Substitutions in a nanobody against CutA

The target is the divalent-cation tolerance protein CutA from Verrucomicrobiota: MKLALTTFATQEEAAAVVRQLLEERVIACGTILPPARSLYVWHGKVEDSTESVVLLKTGASRLDDLRERLLALHPYDTPEFVVLDPETASPAYLAWVRQSCGE

The starting nanobody, numbered sequentially along its chain: QVQLVESGGGSVQAGGSLRLSCAASGVIEKLNLLGWFRQAPGKQREFVAAINVKNGLPYYADSVKGRFTITRDNAKNTMYLQMDSLKPEDTAVYYCNARRPLLPPIQEEYWGQGTQVTVSS

Predicted starting complex, target first:
């Protein structure tokens, strides 16, 4: 399985995109974390923005499809899409993830 | 340099309908998110609905799902919020909002002046 991090400006935008990705079976689960603060430098100033962080859980063979669909659905032209490779996962959870994505 | 002008607010009885409009002008390229927020007296401004211009995907707050519909007329650069089955708790100032995403979390954000919606019992 693979994990992918992405972000949205609001919880509602995150939920709508996650729901669509689930309907398309390119993810098994999308966990929407509580609203987060992102601090960063922009034009020489420290900015402080609120974001909804999403953890997407998918099968390894679906990652390219997920990238394509997320890019099409996401409000940003260049969204955050950071892939994490789990060292291990419990066999039953991995089987559920794979079945949910049609693996 | 984006101007947003709301219209269509007013007073209505519970169960009634209103249609809000928001016209966008100025530098409107890449305004990928158009939407509505609302603020009731003594409460924080809350998200109501948005539409992704790239693909037409709407986003709704749970409190308005099934009752409100957001649409866009590309030819007129105008966004609409159809509000049906209105409840007294929908009473608020409704603000048009537009966002130009750049690189997450960076975006430009623009607000209208607000239009009052009042729903009587």
């Amino acid at each position: 399985m693979k994990l992918a991090l992405t972000t949205f400006a609001t919880q509602e935008e995150a939920a709508a995109v996650v729901r669509q990705l689930l309907e398309e079976r390119v993810i098994a689960c999308g966990t929407i974390l509580p609203p987060a603060r992102s601090l960063y430098v922009w034009h020489g100033k420290v900015e402080d923005s609120t974001e909804s962080v999403v953890l997407l859980k998918t099968g390894a063979s679906r990652l390219d499809d997920l990238r394509e669909r997320l890019l099409a659905l996401h409000p940003y032209d260049t969204p955050e899409f950071v892939v994490l490779d789990p060292e291990t996962a419990s066999p039953a959870y991995l089987a559920w993830v794979r079945q949910s994505c049609g693996e | 340099q984006v101007q947003l002008v709301e219209s269509g607010g007013g007073s209505v009885q519970a169960g009634g309908s209103l249609r809000l409009s928001c016209a966008a002008s100025g530098v409107i390229e890449k305004l990928n998110l158009l939407g509505w927020f609302r603020q009731a007296p003594g409460k924080q401004r809350e998200f109501v609905a948005a539409i992704n211009v790239k693909n037409g995907l709407p986003y709704y707050a749970d409190s308005v799902k099934g009752r409100f519909t957001i649409t866009r007329d590309n030819a007129k650069n105008t966004m609409y919020l159809q509000m049906d089955s209105l409840k007294p708790e929908d009473t608020a100032v409704y603000y048009c909002n537009a966002r130009r995403p750049l690189l997450p979390p960076i975006q430009e954000e623009y607000w209208g002046q607000g239009t009052q919606v009042t729903v009587s019992s």

All structures and changes in binding here are computed, not measured.

1. With Pro101Leu/Ile106Gly in CDR3, the binder is expected to bind much more tightly. Leu101 keeps proline's packing on target Pro75 and Tyr76 and adds a backbone hydrogen bond with target Asp77, while binder Leu102 gains one with target Thr78. Gly106 trades contact with target Tyr40 and Trp42 for a backbone bond to Tyr76. Leucine has the backbone NH that proline lacks, and glycine is flexible, so either could help the loop settle. This mutant becomes the parent sequence.

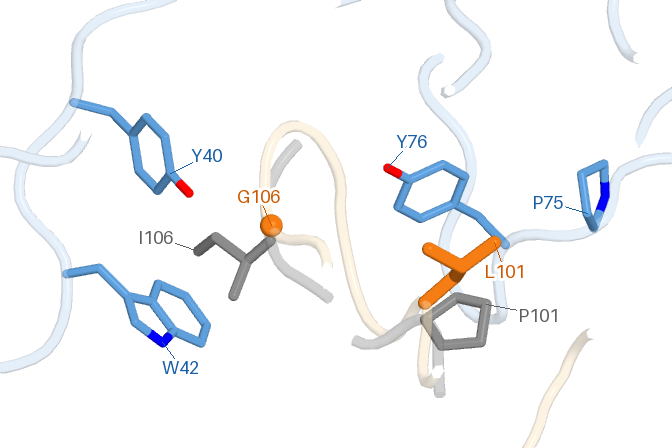
Pro101Leu/Ile106Gly near target Tyr40, Trp42, Pro75 and Tyr76, with old side chains gray, new ones orange and target residues blue. Each close-up shows one of several predicted models, with close polar atoms joined by dashes; the discussion ignores those that don't recur across predictions.

2. The Leu101Phe/Leu102Ser change seems to hurt predicted binding badly. Phe101 still touches target Tyr76 but leaves Pro75 for Ala9, and Ser102 only grazes target Trp42. The backbone bonds to target Asp77 and Thr78 both disappear, suggesting that the loop has slipped out of register. The parent sequence stays.

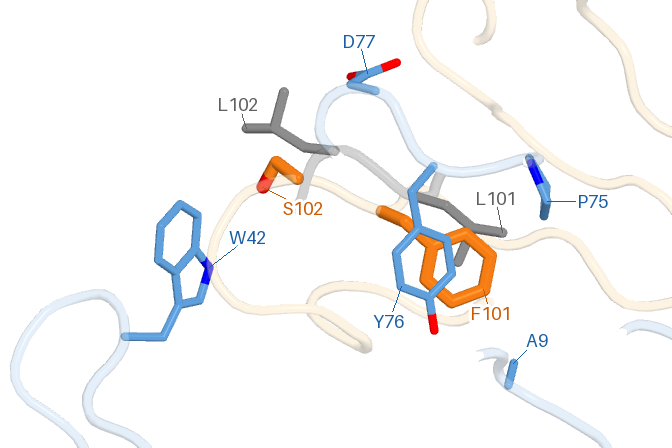
Leu101Phe/Leu102Ser with target Ala9, Trp42, Pro75, Tyr76 and Asp77.

3. As for Leu33Pro/Tyr59Leu, the binder ends up binding worse in the model, and the pair is dropped. In CDR1, residue 33 moves from target Pro75 to Glu13, and binder Asn32 loses its hydrogen bond to target Asp77. In CDR2, Leu59 rests on target Glu12 and Ala16 but cannot make tyrosine's hydrogen bond to the target Leu73 backbone. Either substitution could be responsible.

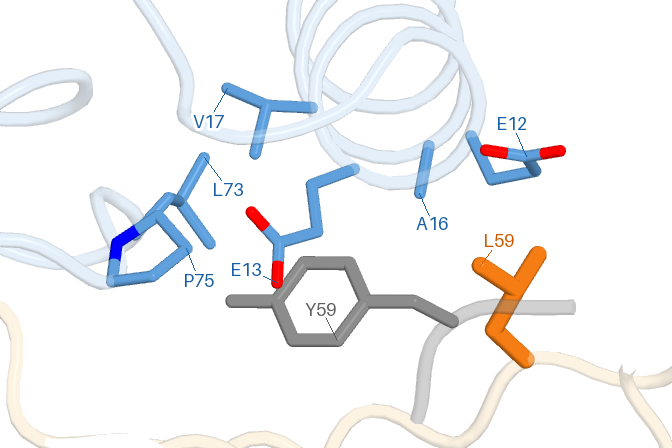
Tyr59Leu with target Glu12, Glu13, Ala16, Val17, Leu73 and Pro75.

4. The predicted effect of Pro104Thr on binding is unfavorable. Proline packs against target Thr7, Tyr76 and Pro79. Threonine keeps the latter two contacts and adds hydrogen bonds to target Thr7, Glu51 and Thr78, although binder Pro105 loses its bond to target Ser49. The contacts alone do not explain the decline; perhaps proline's rigidity holds the loop in shape. Pro104 stays.

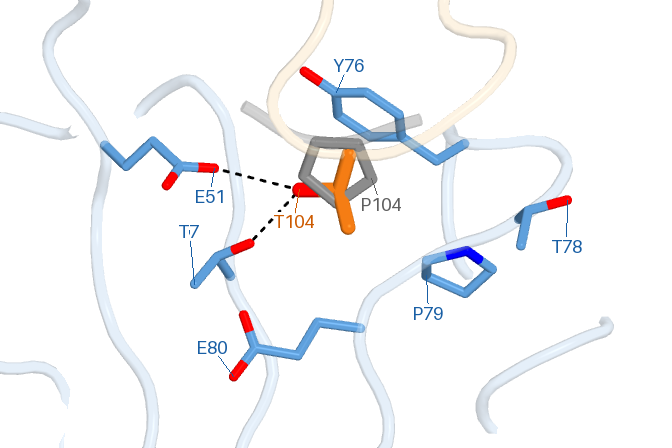
Pro104Thr with target Thr7, Glu51, Tyr76, Thr78, Pro79 and Glu80.

5. With Tyr59Arg/Pro105Gly, the binder is expected to bind far less tightly. Arg59 forms a salt bridge with target Glu13, but binder Arg99 loses its own, so the charge pair merely changes hands. Gly105 makes backbone hydrogen bonds but has no side chain to replace proline's packing on target Ser38, Tyr40 and Glu51. Neither substitution is kept.

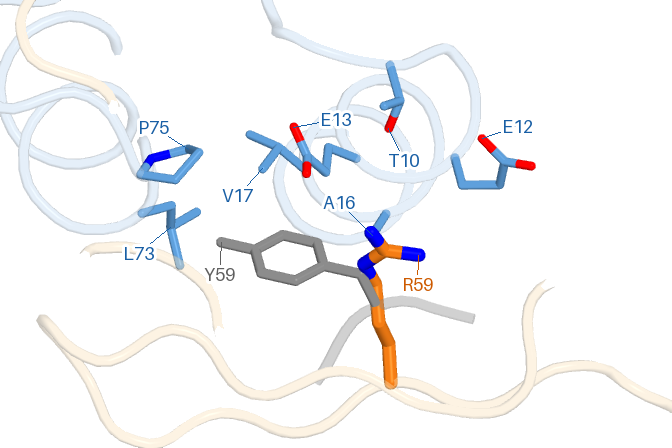
Tyr59Arg with target Glu12, Glu13, Ala16, Leu73 and Pro75.

6. Leu101Asp seems to do serious harm to predicted binding and is discarded. Aspartate hydrogen-bonds to the backbone of target Asp77 and Thr78 but gives up Pro75, and neighboring binder Leu102 loses its hold on Asp77 and Thr78. A negative charge is probably a poor replacement for a hydrophobic side chain against the target's proline and tyrosine rings, especially beside Asp77.

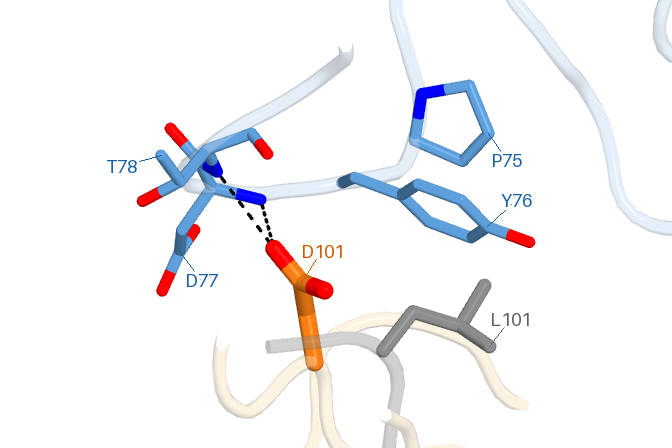
Leu101Asp with target Pro75, Tyr76, Asp77 and Thr78.

7. As for Leu33Asn/Pro105Ala, the modelled binder ends up binding much worse. Asn33 hardly reaches target Pro75, where leucine packed. Ala105 keeps target Tyr40 and picks up Trp42, but loses Ser38, Ser49 and Glu51. Binder Pro104 also leaves its site on target Thr7, Tyr76 and Pro79, so the loop tip appears to slide. The parent sequence is unchanged.

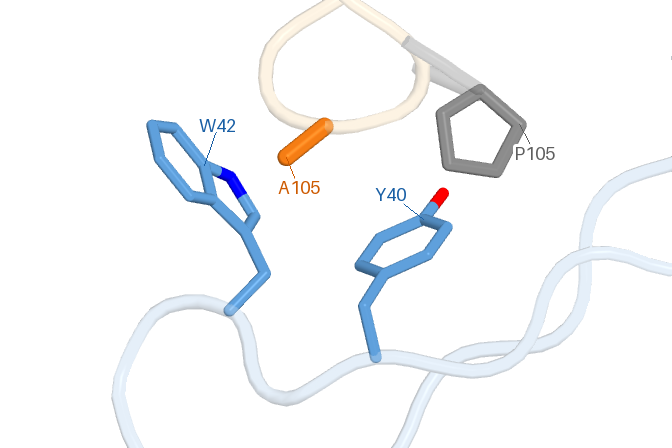
Pro105Ala near target Tyr40 and Trp42, with the old binder laid onto the new pose.

8. The computed effect of Leu101Ile/Leu102Phe is strongly unfavorable, so both leucines remain. The backbone bonds with target Asp77 and Thr78 survive, but Ile101 no longer packs on target Pro75, nor Phe102 on Asp77. Binder Gly106 also loses its bond to target Tyr76. Hydrophobicity and backbone pairing are apparently not enough; side-chain shape may matter too.

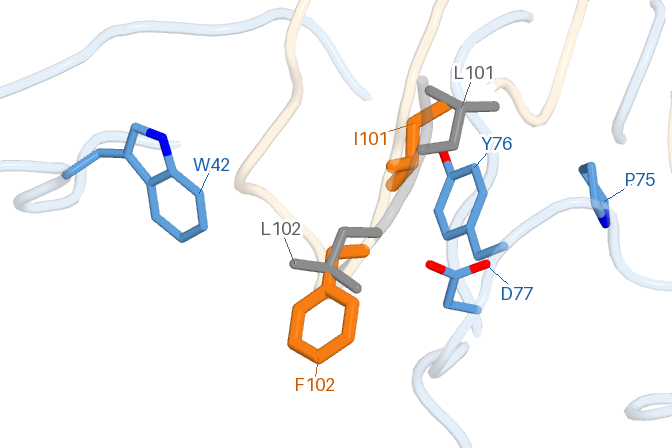
Leu101Ile/Leu102Phe with target Trp42, Pro75, Tyr76 and Asp77.

9. With Asn32Tyr/Leu57Met, the binder is expected to bind much more weakly, and the pair is set aside. In the parent sequence, Asn32 hydrogen-bonds to target Asp77 and the Pro75 backbone, and Leu57 lies against target Leu73. The mutant cannot be placed reliably on the target, so its contacts are unknown. Tyrosine may be too bulky for asparagine's polar site.

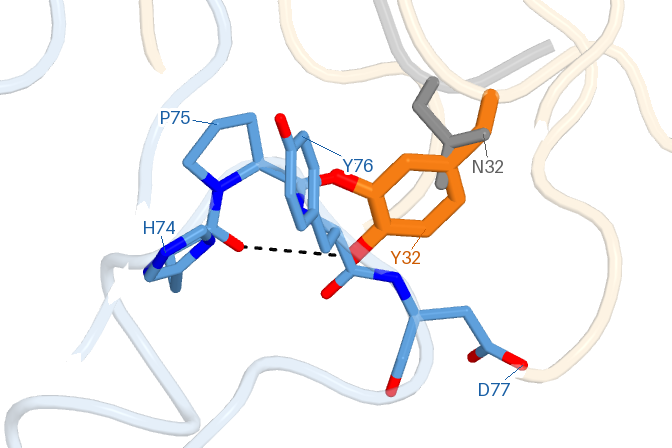
Asn32Tyr with target His74, Pro75, Tyr76 and Asp77.

10. The Leu101Asn/Pro104Met change seems to hurt greatly in the prediction. Asn101 keeps the backbone bond with target Asp77 but loses Pro75, as phenylalanine, aspartate and isoleucine did. Met104 leaves target Thr7, Tyr76 and Pro79 for Tyr40, while binder Pro105 comes off target Ser38 and Tyr40. The loop tip looks rearranged, and the parent sequence stands.

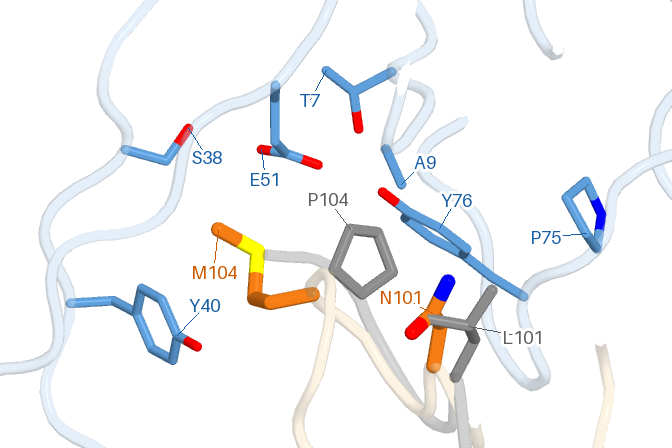
Leu101Asn/Pro104Met with target Thr7, Ala9, Ser38, Tyr40, Glu51, Pro75 and Tyr76.

11. As for Tyr59Ser, the binder ends up with better predicted binding. Serine still touches target Glu13 but gives up tyrosine's contact with Ala16 and its bond to Leu73. Binder Leu33 and Ala50 now pack on target Glu13, and binder Asn52 bonds to the target Leu73 backbone. That bond also appeared in the Leu59 and Arg59 mutants, so it cannot be the whole explanation; a small side chain may let this face sit closer. Ser59 joins the parent sequence.

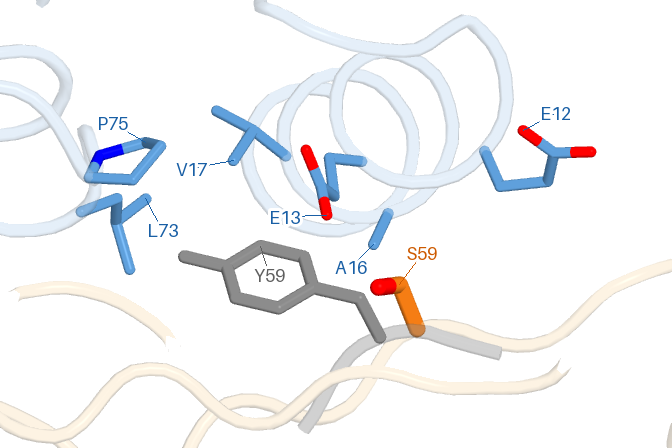
Tyr59Ser with target Glu12, Glu13, Ala16, Val17, Leu73 and Pro75.

12. The predicted effect of Leu33Phe/Pro104Val is very unfavorable. The substitutions remove a leucine packed on target Glu13 and Pro75 and a proline nestled among target Thr7, Tyr76, Pro79 and Glu80. No trustworthy arrangement of the complex emerges, so crowding at 33 or a looser CDR3 are only guesses. Neither substitution goes forward.

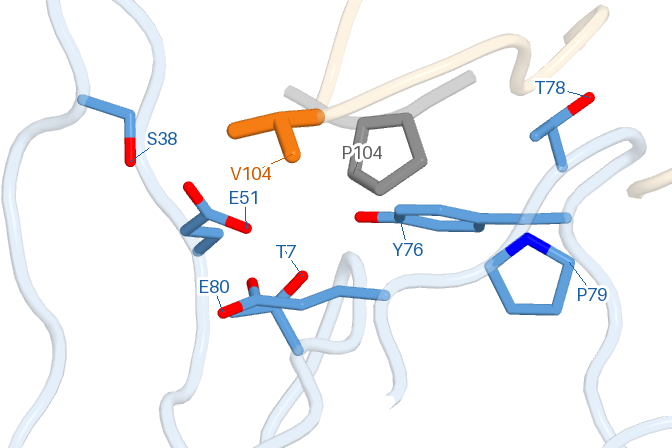
Pro104Val with target Thr7, Ser38, Glu51, Tyr76, Thr78, Pro79 and Glu80.

13. With Asn32Glu/Leu102Asn, the binder is expected to bind far less tightly. Glu32 reaches the backbone of target Asp77, but loses the bond to Pro75 and puts a negative charge next to Asp77's own, which is likely repulsive. Asn102 leaves target Asp77 and Thr78 for Trp42. The parent sequence is retained.

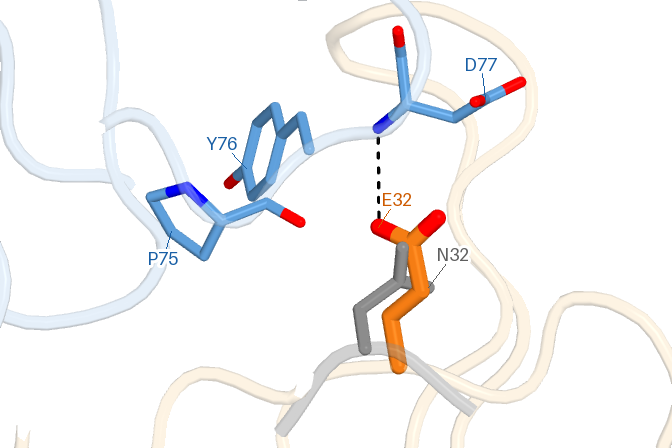
Asn32Glu with target Pro75, Tyr76 and Asp77.

14. The Leu33Val/Leu102Arg change seems to help predicted binding, and this mutant becomes the parent sequence. Val33 only brushes target Glu13 and Pro75, where leucine packed. Arg102 keeps the backbone bond with target Thr78 but no longer packs on Asp77. Nothing in these contacts accounts for the gain. Positive charge may suit this acidic surface, but Arg102 shows no salt bridge, and neither substitution is tested alone.

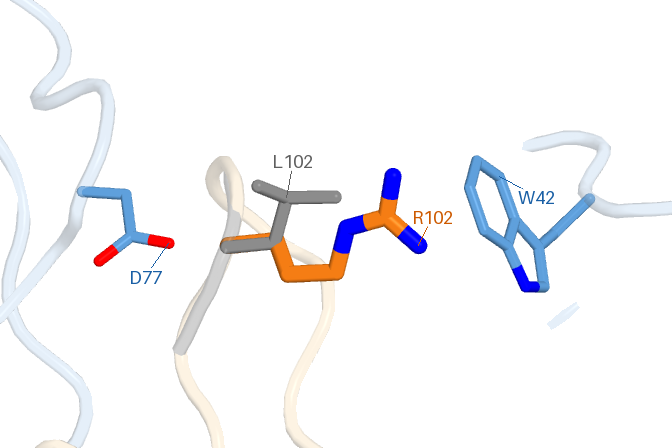
Leu102Arg with target Trp42 and Asp77.

15. As for Pro58Ser/Pro105Leu, the modelled binder ends up binding far worse, and both prolines stay. Residue 58 only skims target Ala16 in either form. Leu105 retains target Tyr40 but loses Ser38, Glu51 and the bond to Ser49, and binder Gly106 loses its bond to target Tyr76. The contacts point toward position 105, although Pro58 could matter for CDR2's shape.

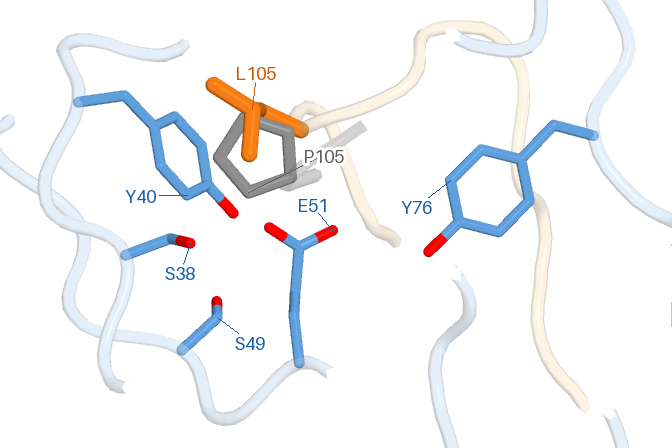
Pro105Leu with target Ser38, Tyr40, Ser49, Glu51 and Tyr76.

16. The computed effect of Arg100Lys is essentially nil. Arginine forms a salt bridge with target Asp77, whereas lysine keeps the charge without any lasting target contact. That particular bridge therefore seems dispensable. With nothing gained, Arg100 stays.

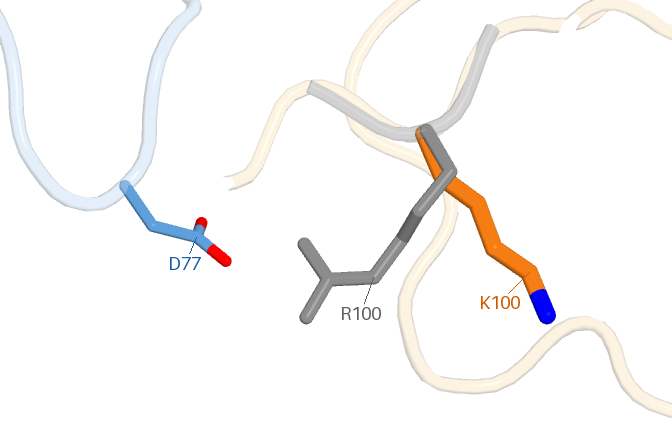
Arg100Lys with target Asp77.

The best design is the one from mutant 14, carrying Leu33Val/Tyr59Ser/Pro101Leu/Leu102Arg/Ile106Gly. Its interface is modelled with confidence, and it is predicted to bind much better than the starting nanobody.

Its sequence is: QVQLVESGGGSVQAGGSLRLSCAASGVIEKLNVLGWFRQAPGKQREFVAAINVKNGLPSYADSVKGRFTITRDNAKNTMYLQMDSLKPEDTAVYYCNARRLRLPPGQEEYWGQGTQVTVSS

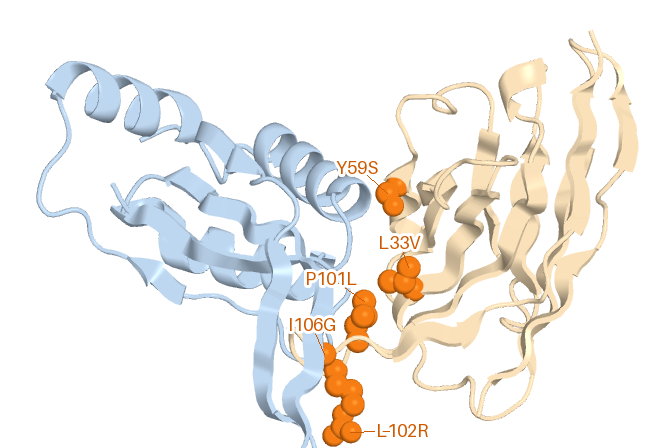
The whole final complex, with the target pale blue, the binder pale orange and side chains that differ from the start as orange spheres.

The predictions favor a CDR3 lying along the target's Pro75 to Glu80 loop, with binder residues 101 and 102 bonded backbone to backbone with target Asp77 and Thr78. Leucine is preferred at 101, where it covers target Pro75 and Tyr76. The loop tip does best with Pro104 against target Thr7, Tyr76 and Pro79, Pro105 against target Ser38, Tyr40 and Glu51, and flexible Gly106 next to them.

Elsewhere on the binder, the favored design has neutral, polar Asn32 beside target Asp77, small Ser59 and positive Arg99 at target Glu13, and Asn52, Lys54 and Asn55 bonding to the target backbone from Leu71 to His74. Val33 and Arg102 are favored as a pair, and position 100 accepts arginine or lysine. The predictions argue against acidic side chains near target Asp77, aromatics at binder positions 32 and 33, and replacing either tip proline, though much of that evidence comes from double mutants.